Designing a nanobody against a putative conserved secreted protein from Synechococcus

A lysine on a loop of the target, held by hydrogen bonds from the nanobody's CDR3 and flanked by a framework tryptophan, was the most distinctive residue of this binding site. Beside it lay strands and loops that mixed aromatic, aliphatic and charged side chains. The target was a putative conserved secreted protein from an unclassified Synechococcus.

Target sequence: MKLTPLLSALLLSAAPVVADDFLYLKCDTKIKYNMISPYPEEGEKDHVIYYEVDLKNKILTDLAYIDETYEVKIENGVIFQTSEDYDEEKMLTETMTTEISFDPPGRIVSRASAKSVDNSFEYTAELRGVCETSNTGYEAE

Starting nanobody sequence: QVQLVETGGGLVQPGGSLRLSCTASGFIFDIYAMTWYRQAPGKQRELVAVINPGGNYTNYTDSVRGRFTISRDNTKNMVYLQMNSLKPEDTAVYYCNVLTLRSWGQGTQVTVSS

Here is the predicted structure of the unmutated complex.
């Protein structure tokens, strides 16, 4: 008799269970930012983003920001996210648009801005990159 | 996961000094402005200081200007608040924050009392 029952138990205990309706993406990006106000500054940086996409409920989550989720539209293998939010404590309006090709996996483009209501602060960022599917959100690396 | 952890608070007498630290992880630290806020009991949270991504521009609320200094170390993902000439009205929980984060950490308590 093989160790099949024990292996089955080990597989169940070792594998995190993710619903079939979830998609995980690893996106290698370059961010270009521009602080317009109060002190002009610009720069760029390479950045890796890990996303979870709830395909059933159409929710996109940047896994670095697990408390912030976005409803999205999914058409023809592309995720479209647009948001505009007001943060009362910081008196900031924040906008974001994101487009991610996932079937087939491909490009990501995202644009974000934050602007204070008194015009004393303005910051923008654009990120561009390429996504690929992954088995889990954060890879064990 | 984005984390901001504030440390360095304590009990100090008027005229004393404290240095607060903020350890950042889980995001690209050096492309964002960083801030310190504070919240006194029964009051709204208020901006105290701001520093640009490059670390060469700072600004302060009027009540702390000349007494507090914000700084950052982009190689360590750290933000600091040096607090000198402390007054009882500086008593508050102090929070660091970043543009992309809507939530707040636990903060660090500063109590200025004789």
């Amino acid at each position: 008799m093989k160790l099949t029952p024990l292996l089955s138990a080990l597989l169940l205990s070792a594998a995190p269970v993710v619903a079939d309706d979830f998609l995980y993406l690893k996106c290698d990006t370059k961010i270009k930012y521009n602080m317009i106000s109060p002190y002009p500054e610009e720069g760029e940086k390479d950045h890796v983003i890990y996303y979870e996409v709830d395909l059933k409920n159409k929710i996109l989550t940047d896994l670095a920001y697990i408390d912030e989720t976005y409803e999205v539209k999914i058409e023809n293998g592309v995720i479209f996210q647009t948001s505009e939010d007001y943060d009362e404590e910081k008196m900031l309006t924040e906008t974001m648009t994101t487009e991610i090709s996932f079937d087939p996996p491909g490009r990501i483009v995202s644009r974000a801005s934050a602007k204070s209501v008194d015009n004393s602060f303005e910051y923008t960022a654009e990120l561009r990159g390429v996504c690929e599917t992954s088995n889990t959100g954060y890879e064990a690396e | 996961q984005v984390q901001l952890v504030e440390t360095g608070g304590g009990l100090v007498q008027p005229g004393g000094s404290l240095r607060l630290s903020c350890t950042a992880s889980g995001f690209i630290f050096d492309i964002y402005a960083m801030t310190w806020y504070r919240q006194a009991p029964g009051k709204q949270r208020e901006l105290v200081a701001v520093i640009n991504p490059g670390g060469n521009y700072t600004n302060y609320t009027d009540s702390v200007r000349g007494r507090f200094t914000i700084s950052r170390d982009n190689t360590k993902n750290m933000v600091y608040l040096q607090m000198n000439s402390l007054k009882p009205e500086d008593t508050a929980v102090y929070y660091c924050n970043v543009l992309t984060l809507r939530s707040w950490g636990q903060g660090t308590q500063v109590t200025v009392s004789s």

All structures and binding effects described here were computed, not measured. Residues are numbered sequentially along each chain, not by an antibody scheme.

In the starting model, that lysine, target Lys90, hydrogen-bonded to binder Asn97 and the backbone of Val98 and Leu101. CDR1 lay against target Ile31, Tyr33, Lys45, His47 and Tyr123, while CDR2 covered target Met35, Pro38, Tyr39 and Glu41. Each mutant was made from the best design so far, the current lead, and compared with it.

Mutant 1. With Y57I in CDR2, the modelled interface deteriorated sharply. Binder Tyr57 had rested against target Pro38 and Tyr39, and the isoleucine mutant could not be placed reliably on the target. Aromatic rings stack well on proline and on each other, so a shorter, branched side chain was probably a poor match for this loop. The starting design remained the lead.

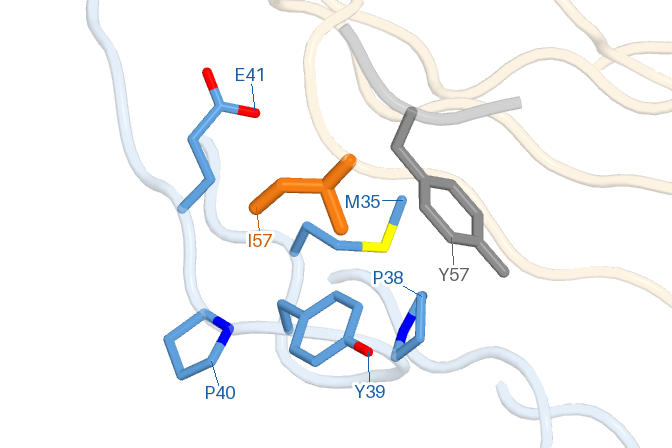
Y57I beside target Pro38, Tyr39 and Glu41, with the old side chain in gray, the new one in orange and target residues in blue. Only one of the repeated predictions is pictured each time, with dashes for its possible hydrogen bonds; the text goes by what most predictions agree on, which may be fewer bonds.

Mutant 2. G26F/I28L/G54S/L99Q, spread over all three CDRs, improved the modelled interface. Binder Phe26 lay against target Tyr65, where glycine had only grazed target Ala64. Leu28 kept the contacts with target Lys45 and His47 and also reached target Ile31. Ser54 added a side-chain hydrogen bond to target Glu41 alongside the backbone one. Gln99 gave up target Ala114 and Tyr123 but stayed on Phe121 and bonded to Lys90 through its backbone. Elsewhere, binder Phe27 gained contacts with target His47, Ala64 and Tyr65, while the binder's N-terminus lost backbone hydrogen bonds. No single mutation could be credited, and all four passed into the new lead.

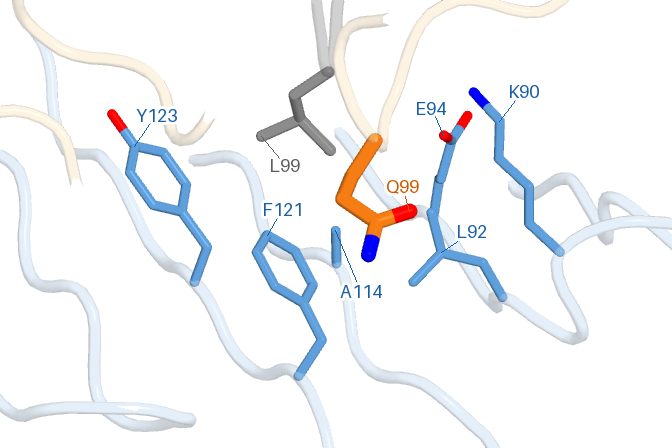
L99Q among target Lys90, Ala114, Phe121 and Tyr123.

Mutant 3. L28H in CDR1 made the modelled interface much worse and was discarded. Histidine still touched target Lys45 and His47, even hydrogen-bonding to the latter, but it lost target Ile31. Some contacts appeared elsewhere, while binder Tyr32 left target Tyr123 and Gln99 lost its bond to target Lys90. The new polar contact apparently did not make up for leucine's nonpolar fit.

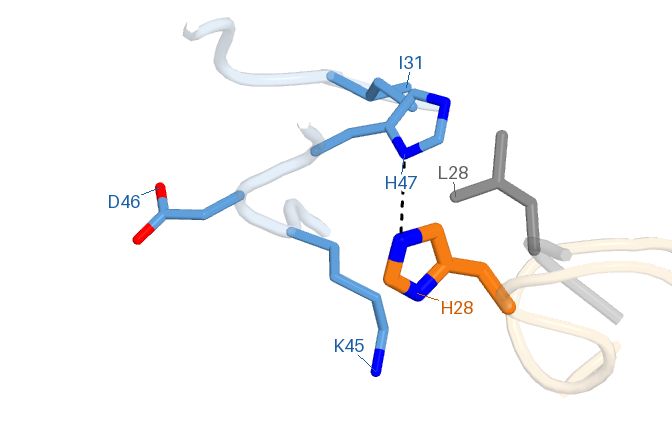
L28H with target Ile31, Lys45 and His47.

Mutant 4. After L101E in CDR3, the modelled interface improved, and this mutant became the current lead. Leucine and glutamate made the same backbone hydrogen bond to target Lys90, so the contacts did not explain the gain. A negative charge near that lysine may have helped, although no salt bridge appeared.

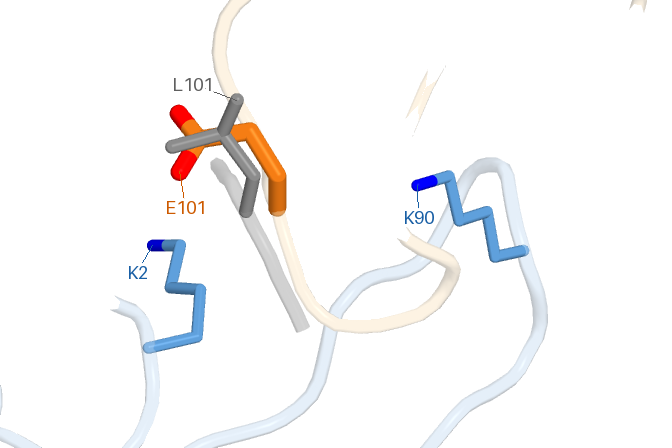
L101E near target Lys2 and Lys90.

Mutant 5. L28D/D30S/Q99P/E101I caused a large deterioration of the modelled interface, and the lead stood. In CDR1, Asp28 retained only target Lys45, and Ser30 lost the salt bridge that aspartate had made to it. In CDR3, Pro99 and Ile101 preserved the backbone bonds to target Lys90, and Ile101 reached target Tyr65. The nanobody shifted, bringing its N-terminus onto the target. The CDR1 losses were a plausible cause, but their effect was not isolated.

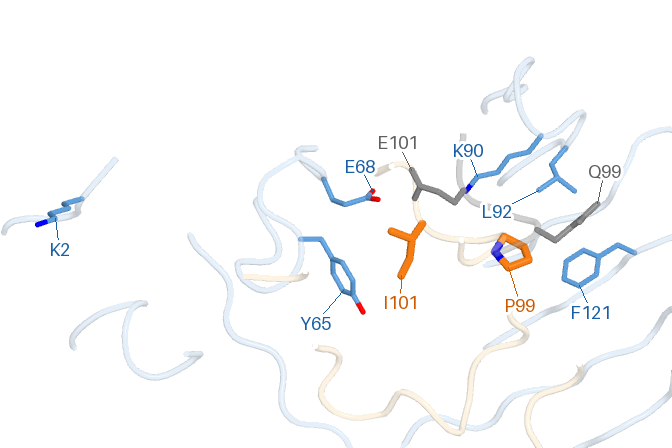
Q99P/E101I with target Tyr65, Glu68, Lys90 and Phe121.

Mutant 6. Under L28Q/D30V/N52Y/N56Y, the modelled interface deteriorated severely, leaving no dependable binding pose. In the current lead, Leu28 had lain on target Ile31, Lys45 and His47, Asp30 had paired with target Lys45, and Asn52 had hydrogen-bonded to target Glu41. Asn56 had only brushed target Tyr39. Lost packing, lost charge or added bulk could each have been responsible, and none of the mutations was kept.

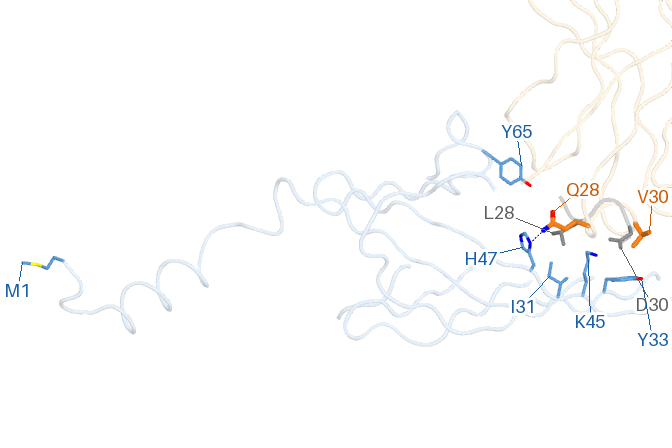
L28Q/D30V beside target Ile31, Tyr33, Lys45 and His47.

Mutant 7. F27Y in CDR1 left the modelled interface essentially unchanged. Like phenylalanine, tyrosine sat against target His47 and Ala64, and it added packing and a backbone hydrogen bond with target Tyr65. The shared ring seemed to do the useful work, and the extra contacts brought no clear predicted benefit. The lead kept Phe27.

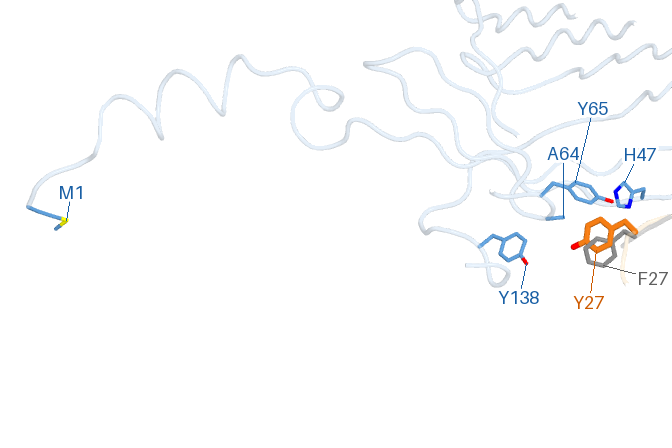
F27Y with target His47, Ala64 and Tyr65.

Mutant 8. The combination F27W/L28W/Y57W/T100E greatly worsened the modelled interface and was dropped. The tryptophans replaced binder residues already fitted against the target, Phe27 and Leu28 around His47 and Tyr57 on Pro38 and Tyr39. Binder Thr100 had only skimmed a patch that included target Glu94. Crowding or charge repulsion was conceivable, but there was no trustworthy pose in which to check either.

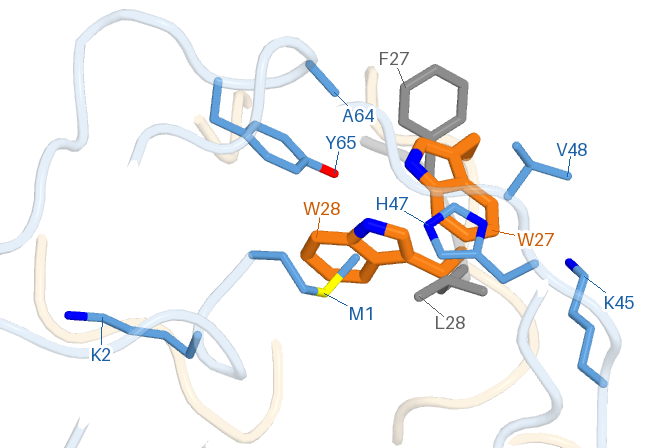
F27W/L28W laid onto the earlier design's pose, near target Lys45, His47, Ala64 and Tyr65.

Mutant 9. I31Q in CDR1 brought a steep deterioration of the modelled interface, with no reliable placement of the binder. The binder's isoleucine had nestled against target Tyr33 and Lys45 while its backbone bonded to target Tyr123. A polar amide probably suited the tyrosine ring and the lysine's hydrocarbon stem less well. Isoleucine stayed.

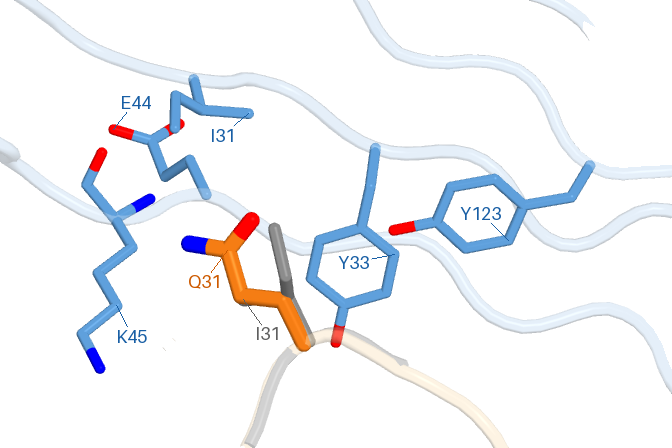
I31Q overlaid on the earlier design's pose, with target Ile31, Tyr33, Lys45 and Tyr123.

Mutant 10. With I31F at the same position, the modelled interface again deteriorated heavily, and the lead was retained. Phenylalanine offered a nonpolar surface to target Tyr33 and Lys45, yet no convincing pose emerged. Together with the glutamine result, this suggested that the site favored isoleucine's compact shape as well as its hydrophobicity.

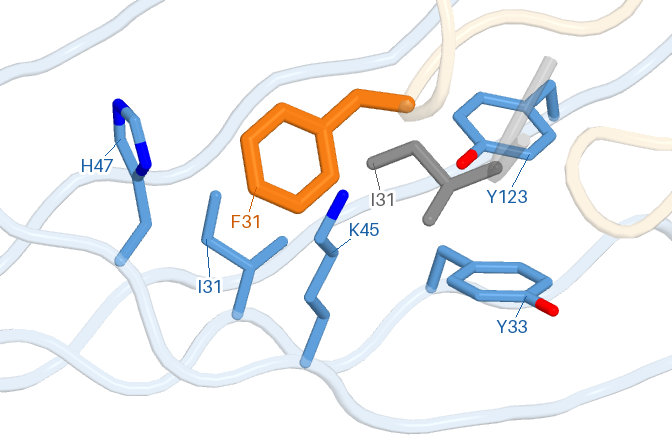
I31F among target Ile31, Tyr33, Lys45 and Tyr123.

Mutant 11. A33L in CDR1 improved the modelled interface and was carried into the lead. Alanine had scarcely reached target Met35, whereas leucine made contact with target Met35, Pro38 and Phe121. The longer side chain appeared to fill vacant space over a hydrophobic patch. Binder Thr100 also settled against target Phe121, and binder Phe26 regained a contact with target Tyr65 that had lapsed.

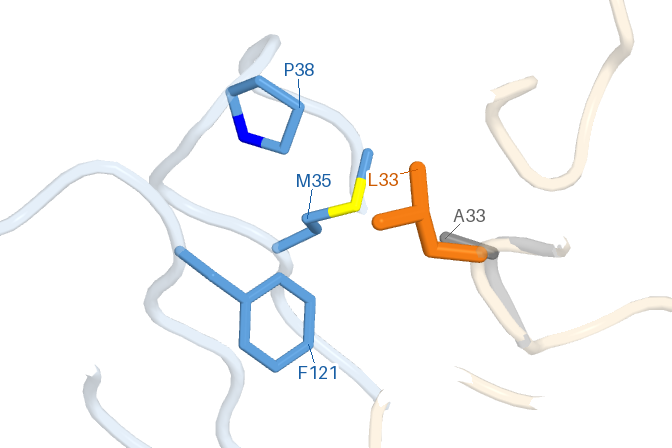
A33L facing target Met35, Pro38 and Phe121.

Mutant 12. When S54Y was introduced in CDR2, the modelled interface deteriorated drastically. Serine had engaged target Glu41 through both backbone and side chain, and the mutant had no dependable pose. Tyrosine also carries a hydroxyl, but at the far end of a large ring, probably too distant to make the same bond. Ser54 was kept.

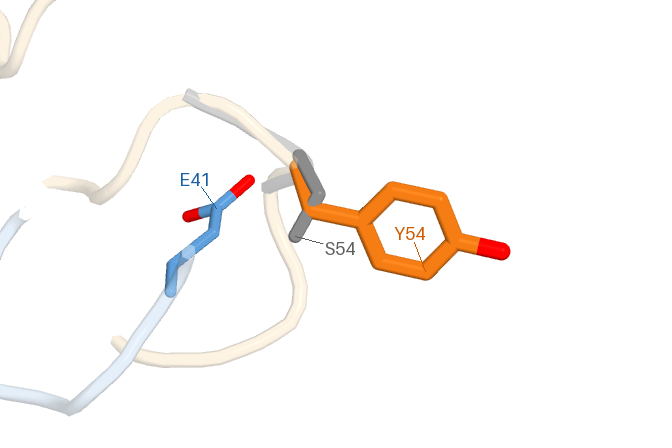
S54Y superposed on the earlier design's pose, beside target Glu41.

Mutant 13. P53E, also in CDR2, left the modelled interface far worse and was rejected. Proline had fitted against target Tyr33, Met35 and Glu41, and without it the binder's position became uncertain. Glutamate would both loosen the loop and bring a negative charge near target Glu41, and either might account for the loss.

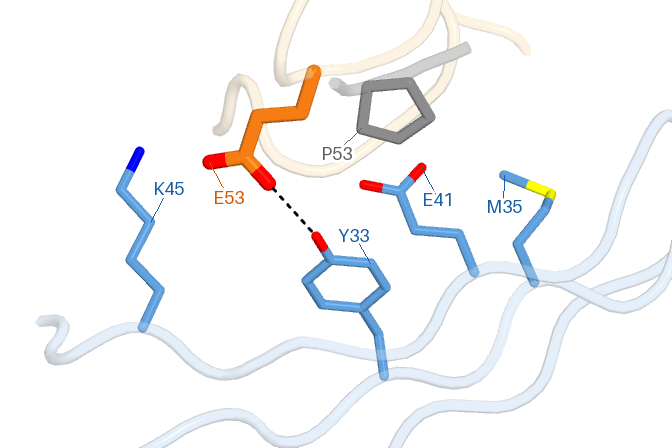
P53E with target Tyr33, Met35, Glu41 and Lys45.

Mutant 14. F26G/N52Y/S54R/Y57L produced a major deterioration of the modelled interface, so the current lead held. The mutations removed the binder rings lying on target Tyr65 and on Pro38 and Tyr39, and replaced the small side chains bonded to target Glu41. Arginine could in principle pair with that glutamate, but no credible pose was found. The result agreed with the earlier changes at positions 54 and 57 without singling out a cause.

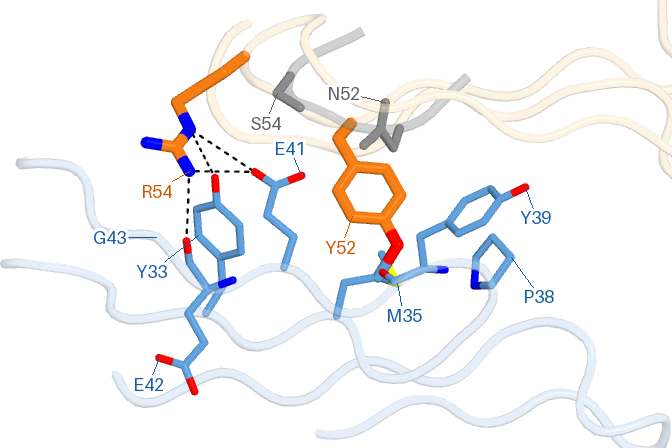
N52Y/S54R near target Met35, Pro38, Tyr39 and Glu41.

Mutant 15. R102K in CDR3 made little difference to the modelled interface. Lysine preserved the salt bridge to target Asp85 and the contact with Asp87, but lost arginine's hydrogen bond to the backbone of target Tyr86. Binder Arg45 gained packing against target Glu89. Either positive side chain seemed adequate for this acidic stretch, and the lead retained arginine.

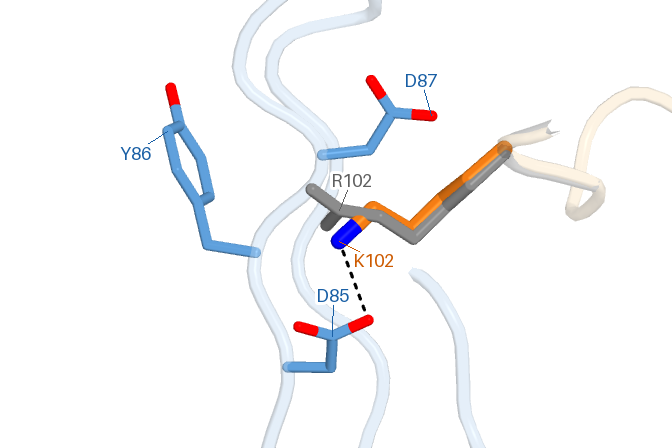
R102K alongside target Asp85, Tyr86 and Asp87.

The best design overall was mutant 11, which carried G26F/I28L/A33L/G54S/L99Q/L101E relative to the start. Its modelled interface was greatly improved over the original and was predicted with confidence.

Final nanobody sequence: QVQLVETGGGLVQPGGSLRLSCTASFFLFDIYLMTWYRQAPGKQRELVAVINPSGNYTNYTDSVRGRFTISRDNTKNMVYLQMNSLKPEDTAVYYCNVQTERSWGQGTQVTVSS

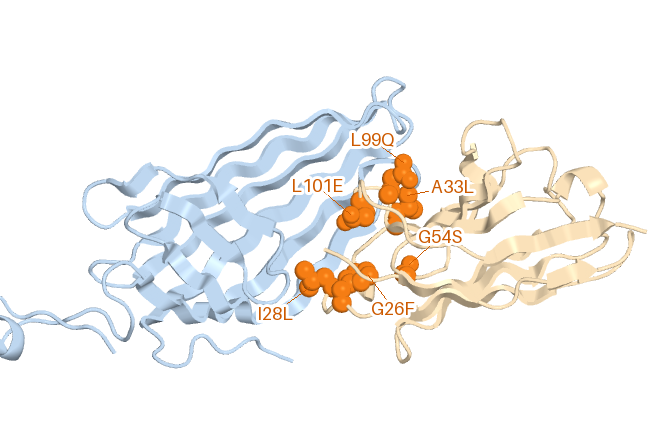
The final complex, with the target in pale blue, the binder in pale orange and side chains that differ from the start as orange spheres.

Against this target, the predictions favored a CDR1 with nonpolar side chains of matched size: Leu28 on target Ile31 and His47, binder Ile31 on target Tyr33, and Leu33 across target Met35, Pro38 and Phe121. Binder Phe26 covered target Tyr65, position 27 accepted phenylalanine or tyrosine, and Asp30 paired with target Lys45. In CDR2, they favored Pro53 between small hydrogen-bonding residues directed at target Glu41, with Tyr57 on target Pro38 and Tyr39.

In CDR3, the preferred models held target Lys90 largely through backbone hydrogen bonds and placed a positive residue at 102 against target Asp85, while framework Arg45 and Trp104 engaged target Glu89. Glutamate was favored over leucine at 101, despite lying near target Glu68 in the final model. The predictions argued against histidine at 28, glutamine or phenylalanine at 31, glutamate at 53, tyrosine at 54 and isoleucine at 57, and against replacing several well-fitted residues at once with side chains of very different size or polarity.